Mutations in a minibinder against a PilZ domain-containing protein

Target, a PilZ domain-containing protein from Planococcaceae: MDTNQREFFRVRFNKPIEGELRISEKDPFQIEIHDVSVKGLRFVSDIDFPLHKKLICNFSILDSSFEVKGSIVRKTKERKSINYGVMLNIEPATFTELFRQLNYYQIRKRKGTLEEV

Starting binder, 64 residues: QSKEELLEEFIDGFEERIQKVLERILDNDDPDVSVETLERRVDKFFEMMAKLLEKFMELLEKFQ

Predicted complex (target, then binder):
């Protein structure tokens, strides 16, 4: 368990961003994404999703939209919601752009120039 | 060892190195350095990385 615990650059949003989660060919579910890295993301929902199912997640960082594949690898029930950890499987081209946008977000967050999130 | 496993290992190691380099760029941030300058440094770094990744993908294709 601890052997896979690497510290990756992870951006925590000032406000959770809205995203969409699709499992199987069902209609998308709205989720609240709290942090993102190139390896994973953390979201909150009141819906009980199954572990280890393939998923597609859509969200935007700044003005760039992303669609990423992954699977839920952790869930923790809280008072009225469930906190989910997702492991992402990102293609090389998407990886580069996602990482770029995450670094722009962090730079703007440090400089206090975020307007929306 | 399959192509897919080699690619995944490369991506994992690549990601870790990228994160360390970018953290050094951000940690040495002078309060007087503009957002534009920092983003340009990030852009330059990602241009170099994209070339390296493209080269690795070409190597994998040659090894079948």
């Amino acid at each position: 368990m601890d052997t896979n615990q690497r510290e990756f650059f992870r951006v925590r949003f000032n406000k959770p961003i809205e995203g969409e989660l699709r499992i199987s060919e069902k209609d998308p579910f709205q989720i609240e994404i709290h942090d993102v890295s190139v390896k994973g993301l953390r979201f909150v929902s009141d819906i009980d999703f199954p572990l280890h199912k393939k998923l597609i997640c859509n969200f935007s960082i700044l003005d760039s939209s992303f669609e990423v594949k992954g699977s839920i690898v952790r869930k923790t029930k809280e008072r009225k919601s469930i906190n989910y950890g997702v492991m992402l499987n990102i293609e090389p081209a998407t990886f580069t752009e996602l990482f770029r946008q995450l670094n722009y977000y962090q730079i703007r967050k440090r400089k206090g120039t975020l307007e929306e999130v | 060892q399959s192509k897919e496993e080699l690619l995944e290992e490369f991506i994992d190691g690549f990601e870790e190195r990228i994160q360390k380099v970018l953290e050094r760029i951000l940690d040495n941030d002078d309060p007087d350095v503009s957002v534009e300058t920092l983003e340009r440094r990030v852009d330059k770094f990602f241009e170099m990385m994209a070339k390296l990744l493209e080269k690795f993908m070409e190597l994998l294709e040659k090894f079948q």

The site comprised a helical stretch of the target, from P92 to K111, and loop residues including F8, F9 and K39. It offered aromatic and aliphatic surface (F95, F99, Y104, I107) among basic side chains (R100, R108, R110, K111). The binder met it with two helices and their connecting loop. All structures and outcomes here were computed, and none was measured. Each mutant was built from and compared with the reference, the best design up to that point. Mutated positions always belong to the binder.

1. E15D shortened a helix 1 glutamate that lay against target F8 and formed a salt bridge with K39. Predicted association was on par with the reference, which was kept. D15 touched target F8 and F99 without the bridge, suggesting that this ion pair was dispensable.

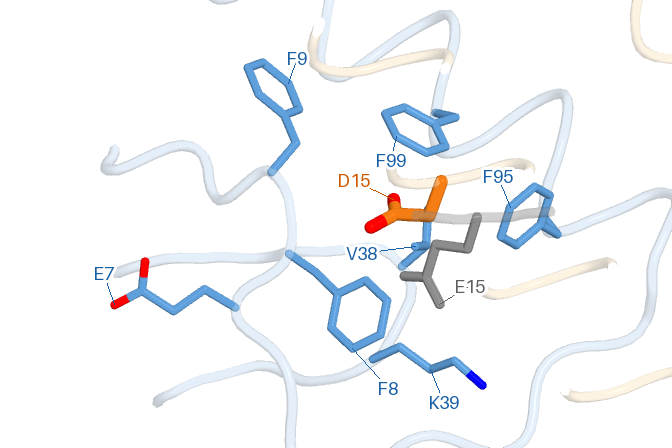
E15D near target F8, K39 and F99, with the old side chain gray, the new one orange and target residues blue. These views use one predicted model apiece and draw its polar contacts as dashes; the description keeps to bonds found in a majority of the models.

2. Q19K/D29S changed a helix 1 glutamine that touched target F8 and F9 and hydrogen-bonded to the F8 backbone, plus a loop aspartate with no steady contact. The mutant was predicted to grip about as tightly as the reference and was not adopted. Its pose was too uncertain to interpret.

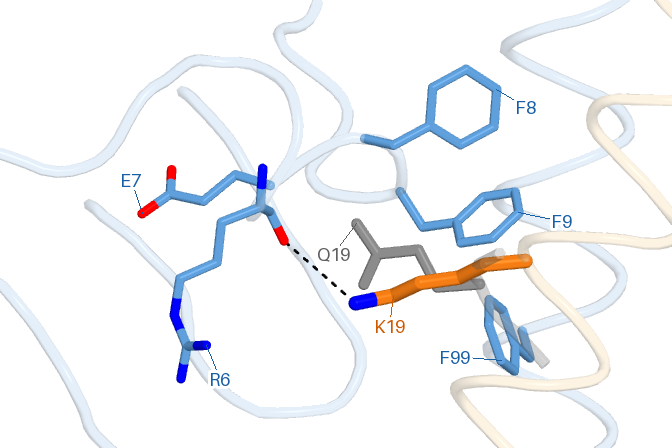
Q19K near target E7, F8 and F9.

3. Q19L/D43W replaced the same glutamine and a helix 2 aspartate that paired with target R100 and hydrogen-bonded to Y104. Modelled binding strength seemed lower than for the reference. No reliable pose emerged. Removing polar partners at both positions may have been costly, but their effects could not be separated.

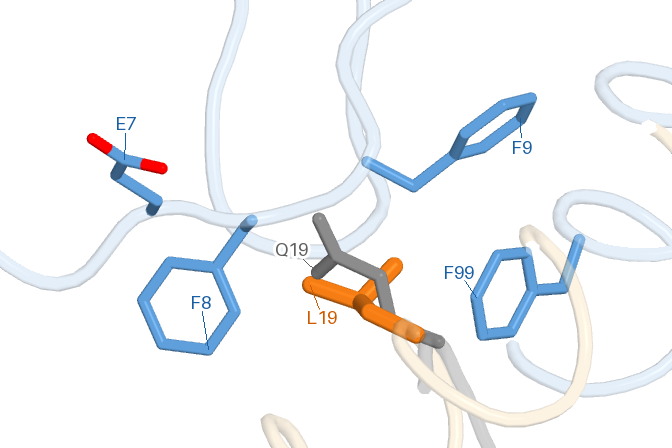
Q19L, laid onto the earlier pose, near target F8, F9 and F99.

4. I18Q put an amide in place of a helix 1 isoleucine that rested on target F95 and F99. Per the model, it probably enhanced recognition, and it became the reference. Q18 kept the F99 contact and added a hydrogen bond to target N103, although salt bridges to K39 and R110 disappeared elsewhere. Glutamine plausibly suited this spot by laying its methylenes against a ring while its tip reached a polar partner.

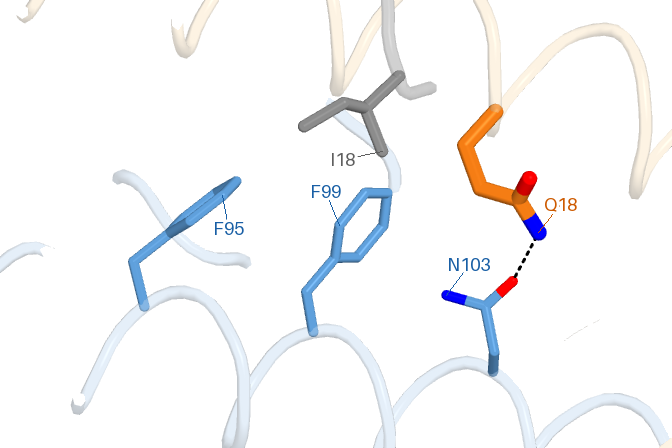
I18Q near target F95, F99 and N103.

5. E39D shortened a helix 2 glutamate that contacted target Y104 and I107 and paired with R108. It likely made a looser binder in the prediction. D39 retained the salt bridge and the Y104 contact but no longer reached I107, so length seemed to matter even with the charge preserved.

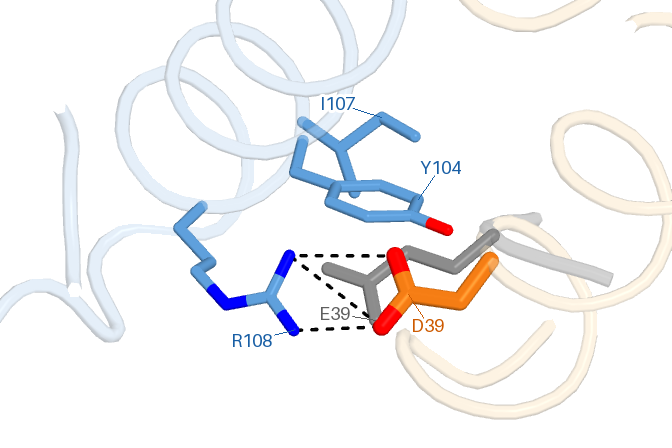
E39D near target Y104, I107 and R108.

6. D12L/D30F/E39Q/L53I altered the salt bridges from D12 to target K39 and from E39 to R108, a loop residue whose backbone bonded to K111, and a helix 2 leucine grazing P92 and T96. Computed association was disfavored relative to the reference. L12 touched target F8, K39 and F95, F30 kept the backbone bond, and I53 made no steady contact. Q39 held R108 by a neutral hydrogen bond and, like D39, lost I107. Weaker charge pairing was a possible cause, though no mutation was isolated.

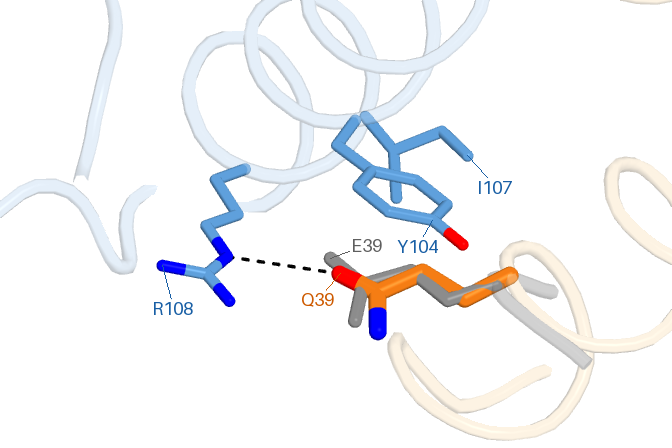
E39Q near target Y104, I107 and R108.

7. Q19N shortened a glutamine that now touched target F9 and hydrogen-bonded to the backbone of E7 and F9. The mutant was expected to grip more loosely than the reference. N19 kept only the F9 contact, and the bond from binder Q18 to target N103 also vanished. The shorter amide may have fitted the target loop poorly and disturbed its neighbor.

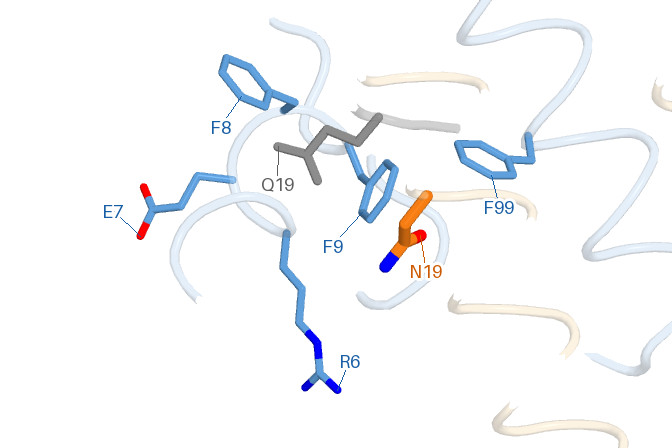
Q19N near target E7, F8 and F9.

8. Q18M replaced the glutamine that lay on target F99 and hydrogen-bonded to N103. Predicted binding strength seemed lower than for the reference. M18 touched both residues but lacked the hydrogen bond. Together with the isoleucine comparison, this suggested that the amide contributed more than nonpolar bulk could.

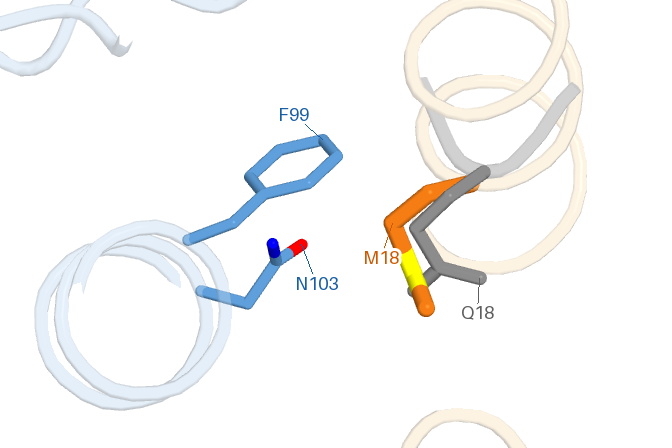
Q18M near target F99 and N103.

9. Q19T/D43E changed the glutamine bonded to the target's E7 and F9 backbone and the aspartate engaging R100 and Y104. Per the model, the pair probably enhanced recognition greatly, and this mutant became the reference. T19 touched F9 without the backbone bonds, so those were apparently not essential. E43 kept both polar interactions, while binder F14 gained contacts with target F95 and F99. Better seating of helix 1 may have helped, but neither mutation could be credited alone.

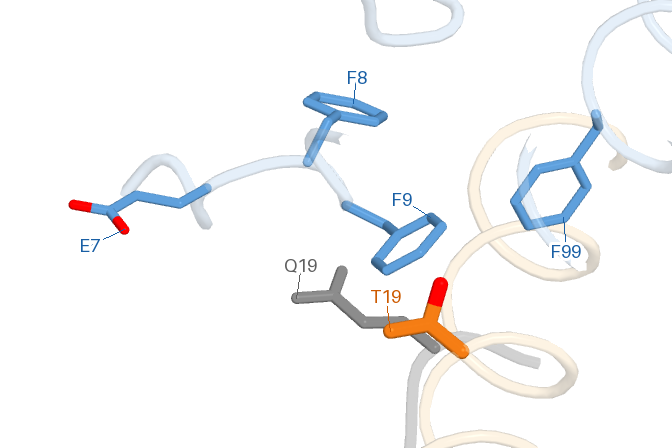
Q19T near target F8, F9 and F99.

10. K3D/I11Q/V33K/V35A combined two helix 1 changes with two in or beside the loop. K3 had no steady contact, I11 touched target P92 and F95, the V33 backbone bonded to K111, and V35 lay against K111 and T113. The set likely made a far looser binder in the prediction, with no dependable pose. Lost nonpolar contact, or a lysine placed near a basic patch, could have contributed.

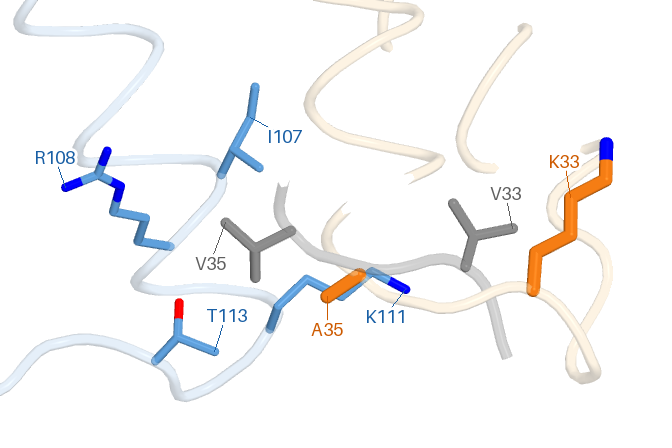
V35A and V33K near target I107, R108, K111 and T113.

11. I11Q alone replaced the isoleucine against target P92 and F95. Computed association was strongly disfavored relative to the reference. Q11 retained F95 but lost P92, and binder L53 also lost its contact with target F95. This end of the site appeared to need nonpolar packing, and the mutation could by itself have explained the previous drop.

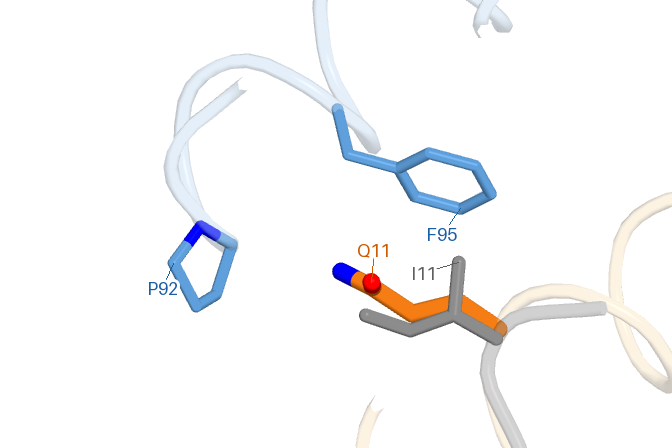
I11Q near target P92 and F95.

12. I11Q/F14S/V35A/F46W changed I11 and V35 again, along with F14, which touched target F95 and F99, and helix 2 residue F46, which covered T96, F99 and R100. The mutant was predicted to grip far more loosely than the reference, and its placement was unresolved. Since I11Q alone had been damaging, little could be concluded about the other mutations.

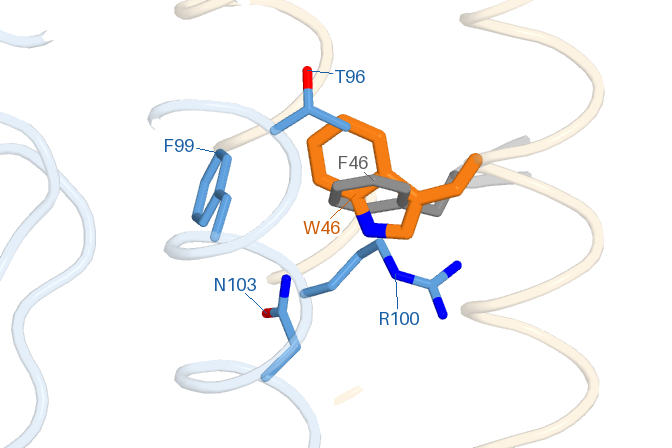
F46W near target T96, F99 and R100.

13. E54A trimmed a helix 2 glutamate with no steady target contact. Modelled binding strength seemed lower than for the reference. A54 made no steady contact either. Neighboring L53 lost target F95 amid other small rearrangements, but the contacts offered no clear explanation.

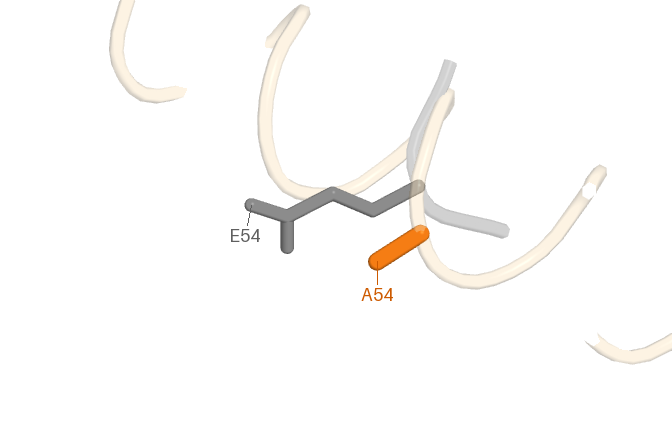
E54A, with no target residue close enough to be drawn.

14. P31A replaced a loop proline that only brushed target K111. Per the model, it probably left recognition intact, and the reference was kept. A31 was equally peripheral, suggesting that the rigid ring was unnecessary.

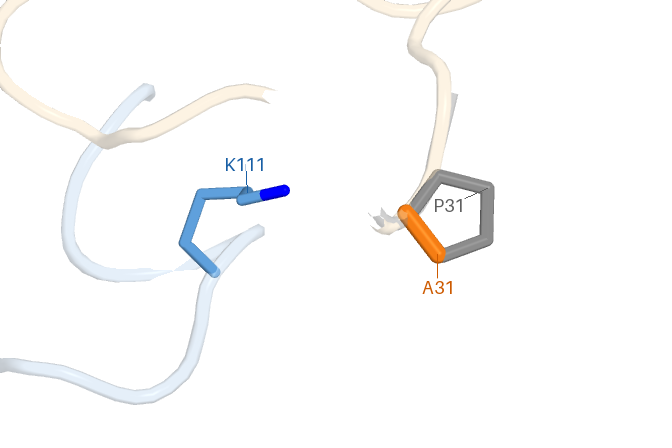
P31A near target K111.

15. Q18R/E39Q altered the glutamine engaging target F99 and N103 and the glutamate paired with R108. Together they likely made a far looser binder in the prediction. No trustworthy pose was obtained. Both raised the binder's net charge opposite a basic surface, a plausible shared liability.

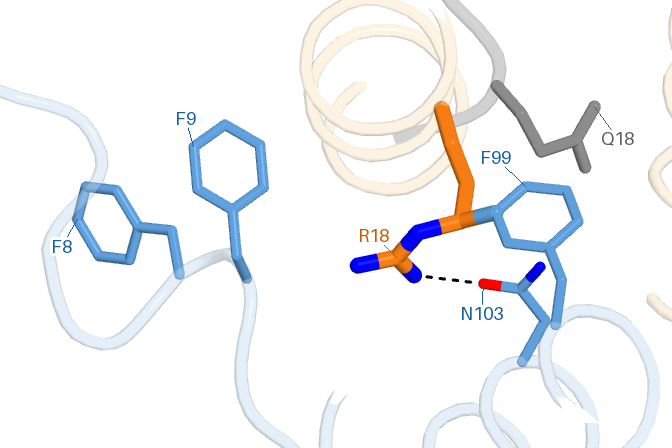
Q18R near target F9, F99 and N103.

16. D27N neutralized a helix 1 aspartate in marginal contact with target R110. Predicted association was strongly disfavored relative to the reference, and the pose was uncertain. So faint a contact did not explain the size of the loss, although longer-range attraction to the basic patch might have mattered.

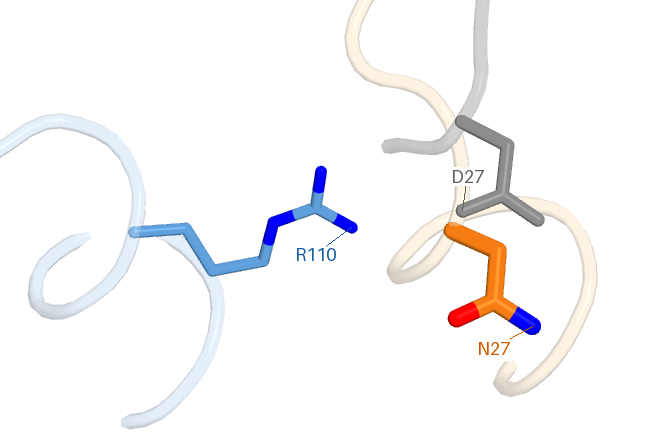
D27N near target R110.

17. F14Y added a hydroxyl to the helix 1 ring lying against target F95 and F99. The mutant was expected to grip far more loosely than the reference. Without a reliable pose the cause stayed speculative, but the hydroxyl may have been crowded or left without a partner in nonpolar surroundings.

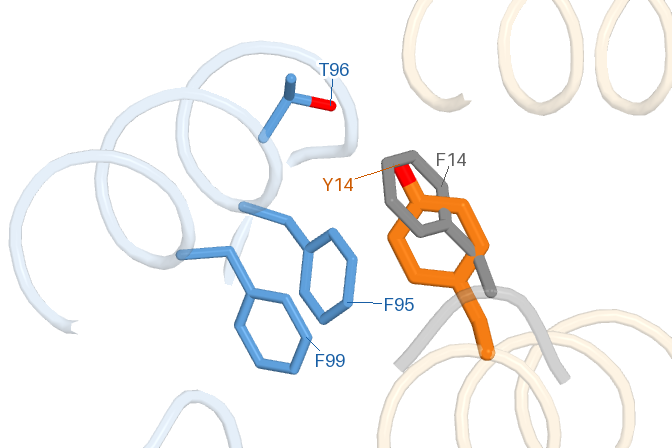
F14Y near target F95, T96 and F99.

18. L22T/L26Q/P31A/E43Q changed two helix 1 leucines, the loop proline and the glutamate engaging target R100 and Y104. L22 had touched target F9, N103, Q106 and I107, and L26 had touched I107 and R110. Predicted binding strength seemed higher than for the reference, which this mutant replaced. The pose shifted. T22 contacted F9 and F99 and hydrogen-bonded to N103, while Q26 touched F9 and Q106 and hydrogen-bonded to N103 and R110. A31 stayed peripheral, and Q43 only skimmed its former partners. The new polar network may have outweighed the lost salt bridge, though only P31A had been tested alone, with little effect.

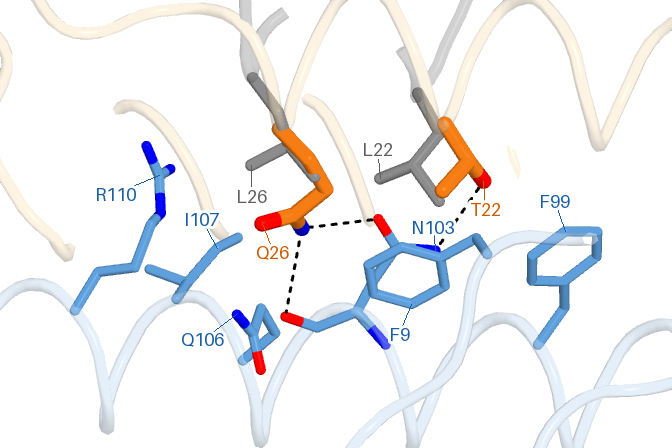
L26Q and L22T near target F9, N103, Q106 and R110, with the old binder laid onto the new pose.

19. L53R replaced the helix 2 leucine resting on target P92 and A93. Per the model, it probably impaired recognition severely. R53 reached the same residues, so the loss probably reflected chemistry: a charged side chain gained no partner on this nonpolar patch.

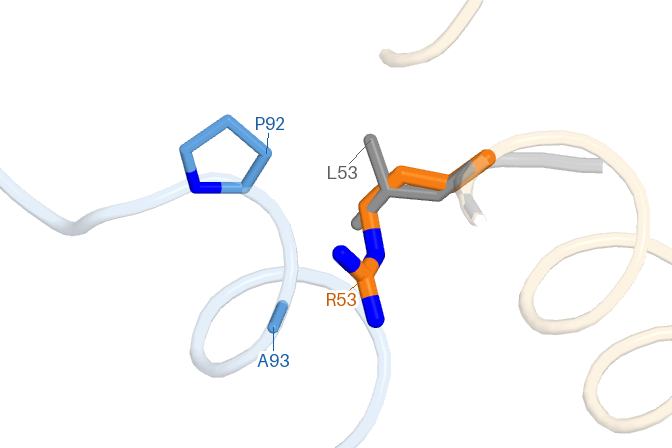
L53R near target P92 and A93.

The best design was mutant 18, carrying I18Q/Q19T/L22T/L26Q/P31A/D43Q relative to the start. It was predicted to bind far better than the starting binder, with a confidently modelled interface.

Final binder: QSKEELLEEFIDGFEERQTKVTERIQDNDDADVSVETLERRVQKFFEMMAKLLEKFMELLEKFQ

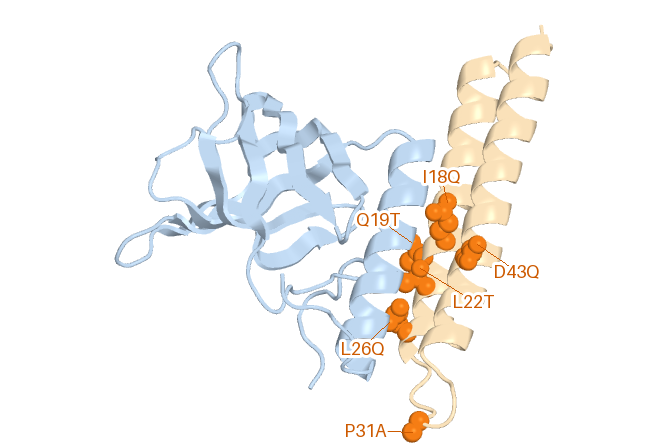
The final complex, with the target pale blue, the binder pale orange and side chains that differ from the start as orange spheres.

The predictions favored nonpolar binder side chains around target P92, A93 and F95, namely I11, F14 and L53. Binder F46 covered target T96, F99 and R100, with V35, L38 and V42 continuing the packing toward Y104 and I107, though these were not tested singly. Along the middle of helix 1, neutral polar residues able both to pack and to hydrogen-bond were favored: Q18, bonded to target T96 in the final pose, and T22 and Q26, bonded to N103 and, for Q26, R110. T19 lay against target F8 and F99, while binder E39 supplied both reach to I107 and charge for R108.

The predictions argued against polar or charged replacements at binder positions 11, 14 and 53, nonpolar residues at 18, asparagine at 19, shortening E39, and removing the acids at 27 and 54. Salt bridges varied in value, since those from positions 15 and 43 could be lost without a net predicted penalty.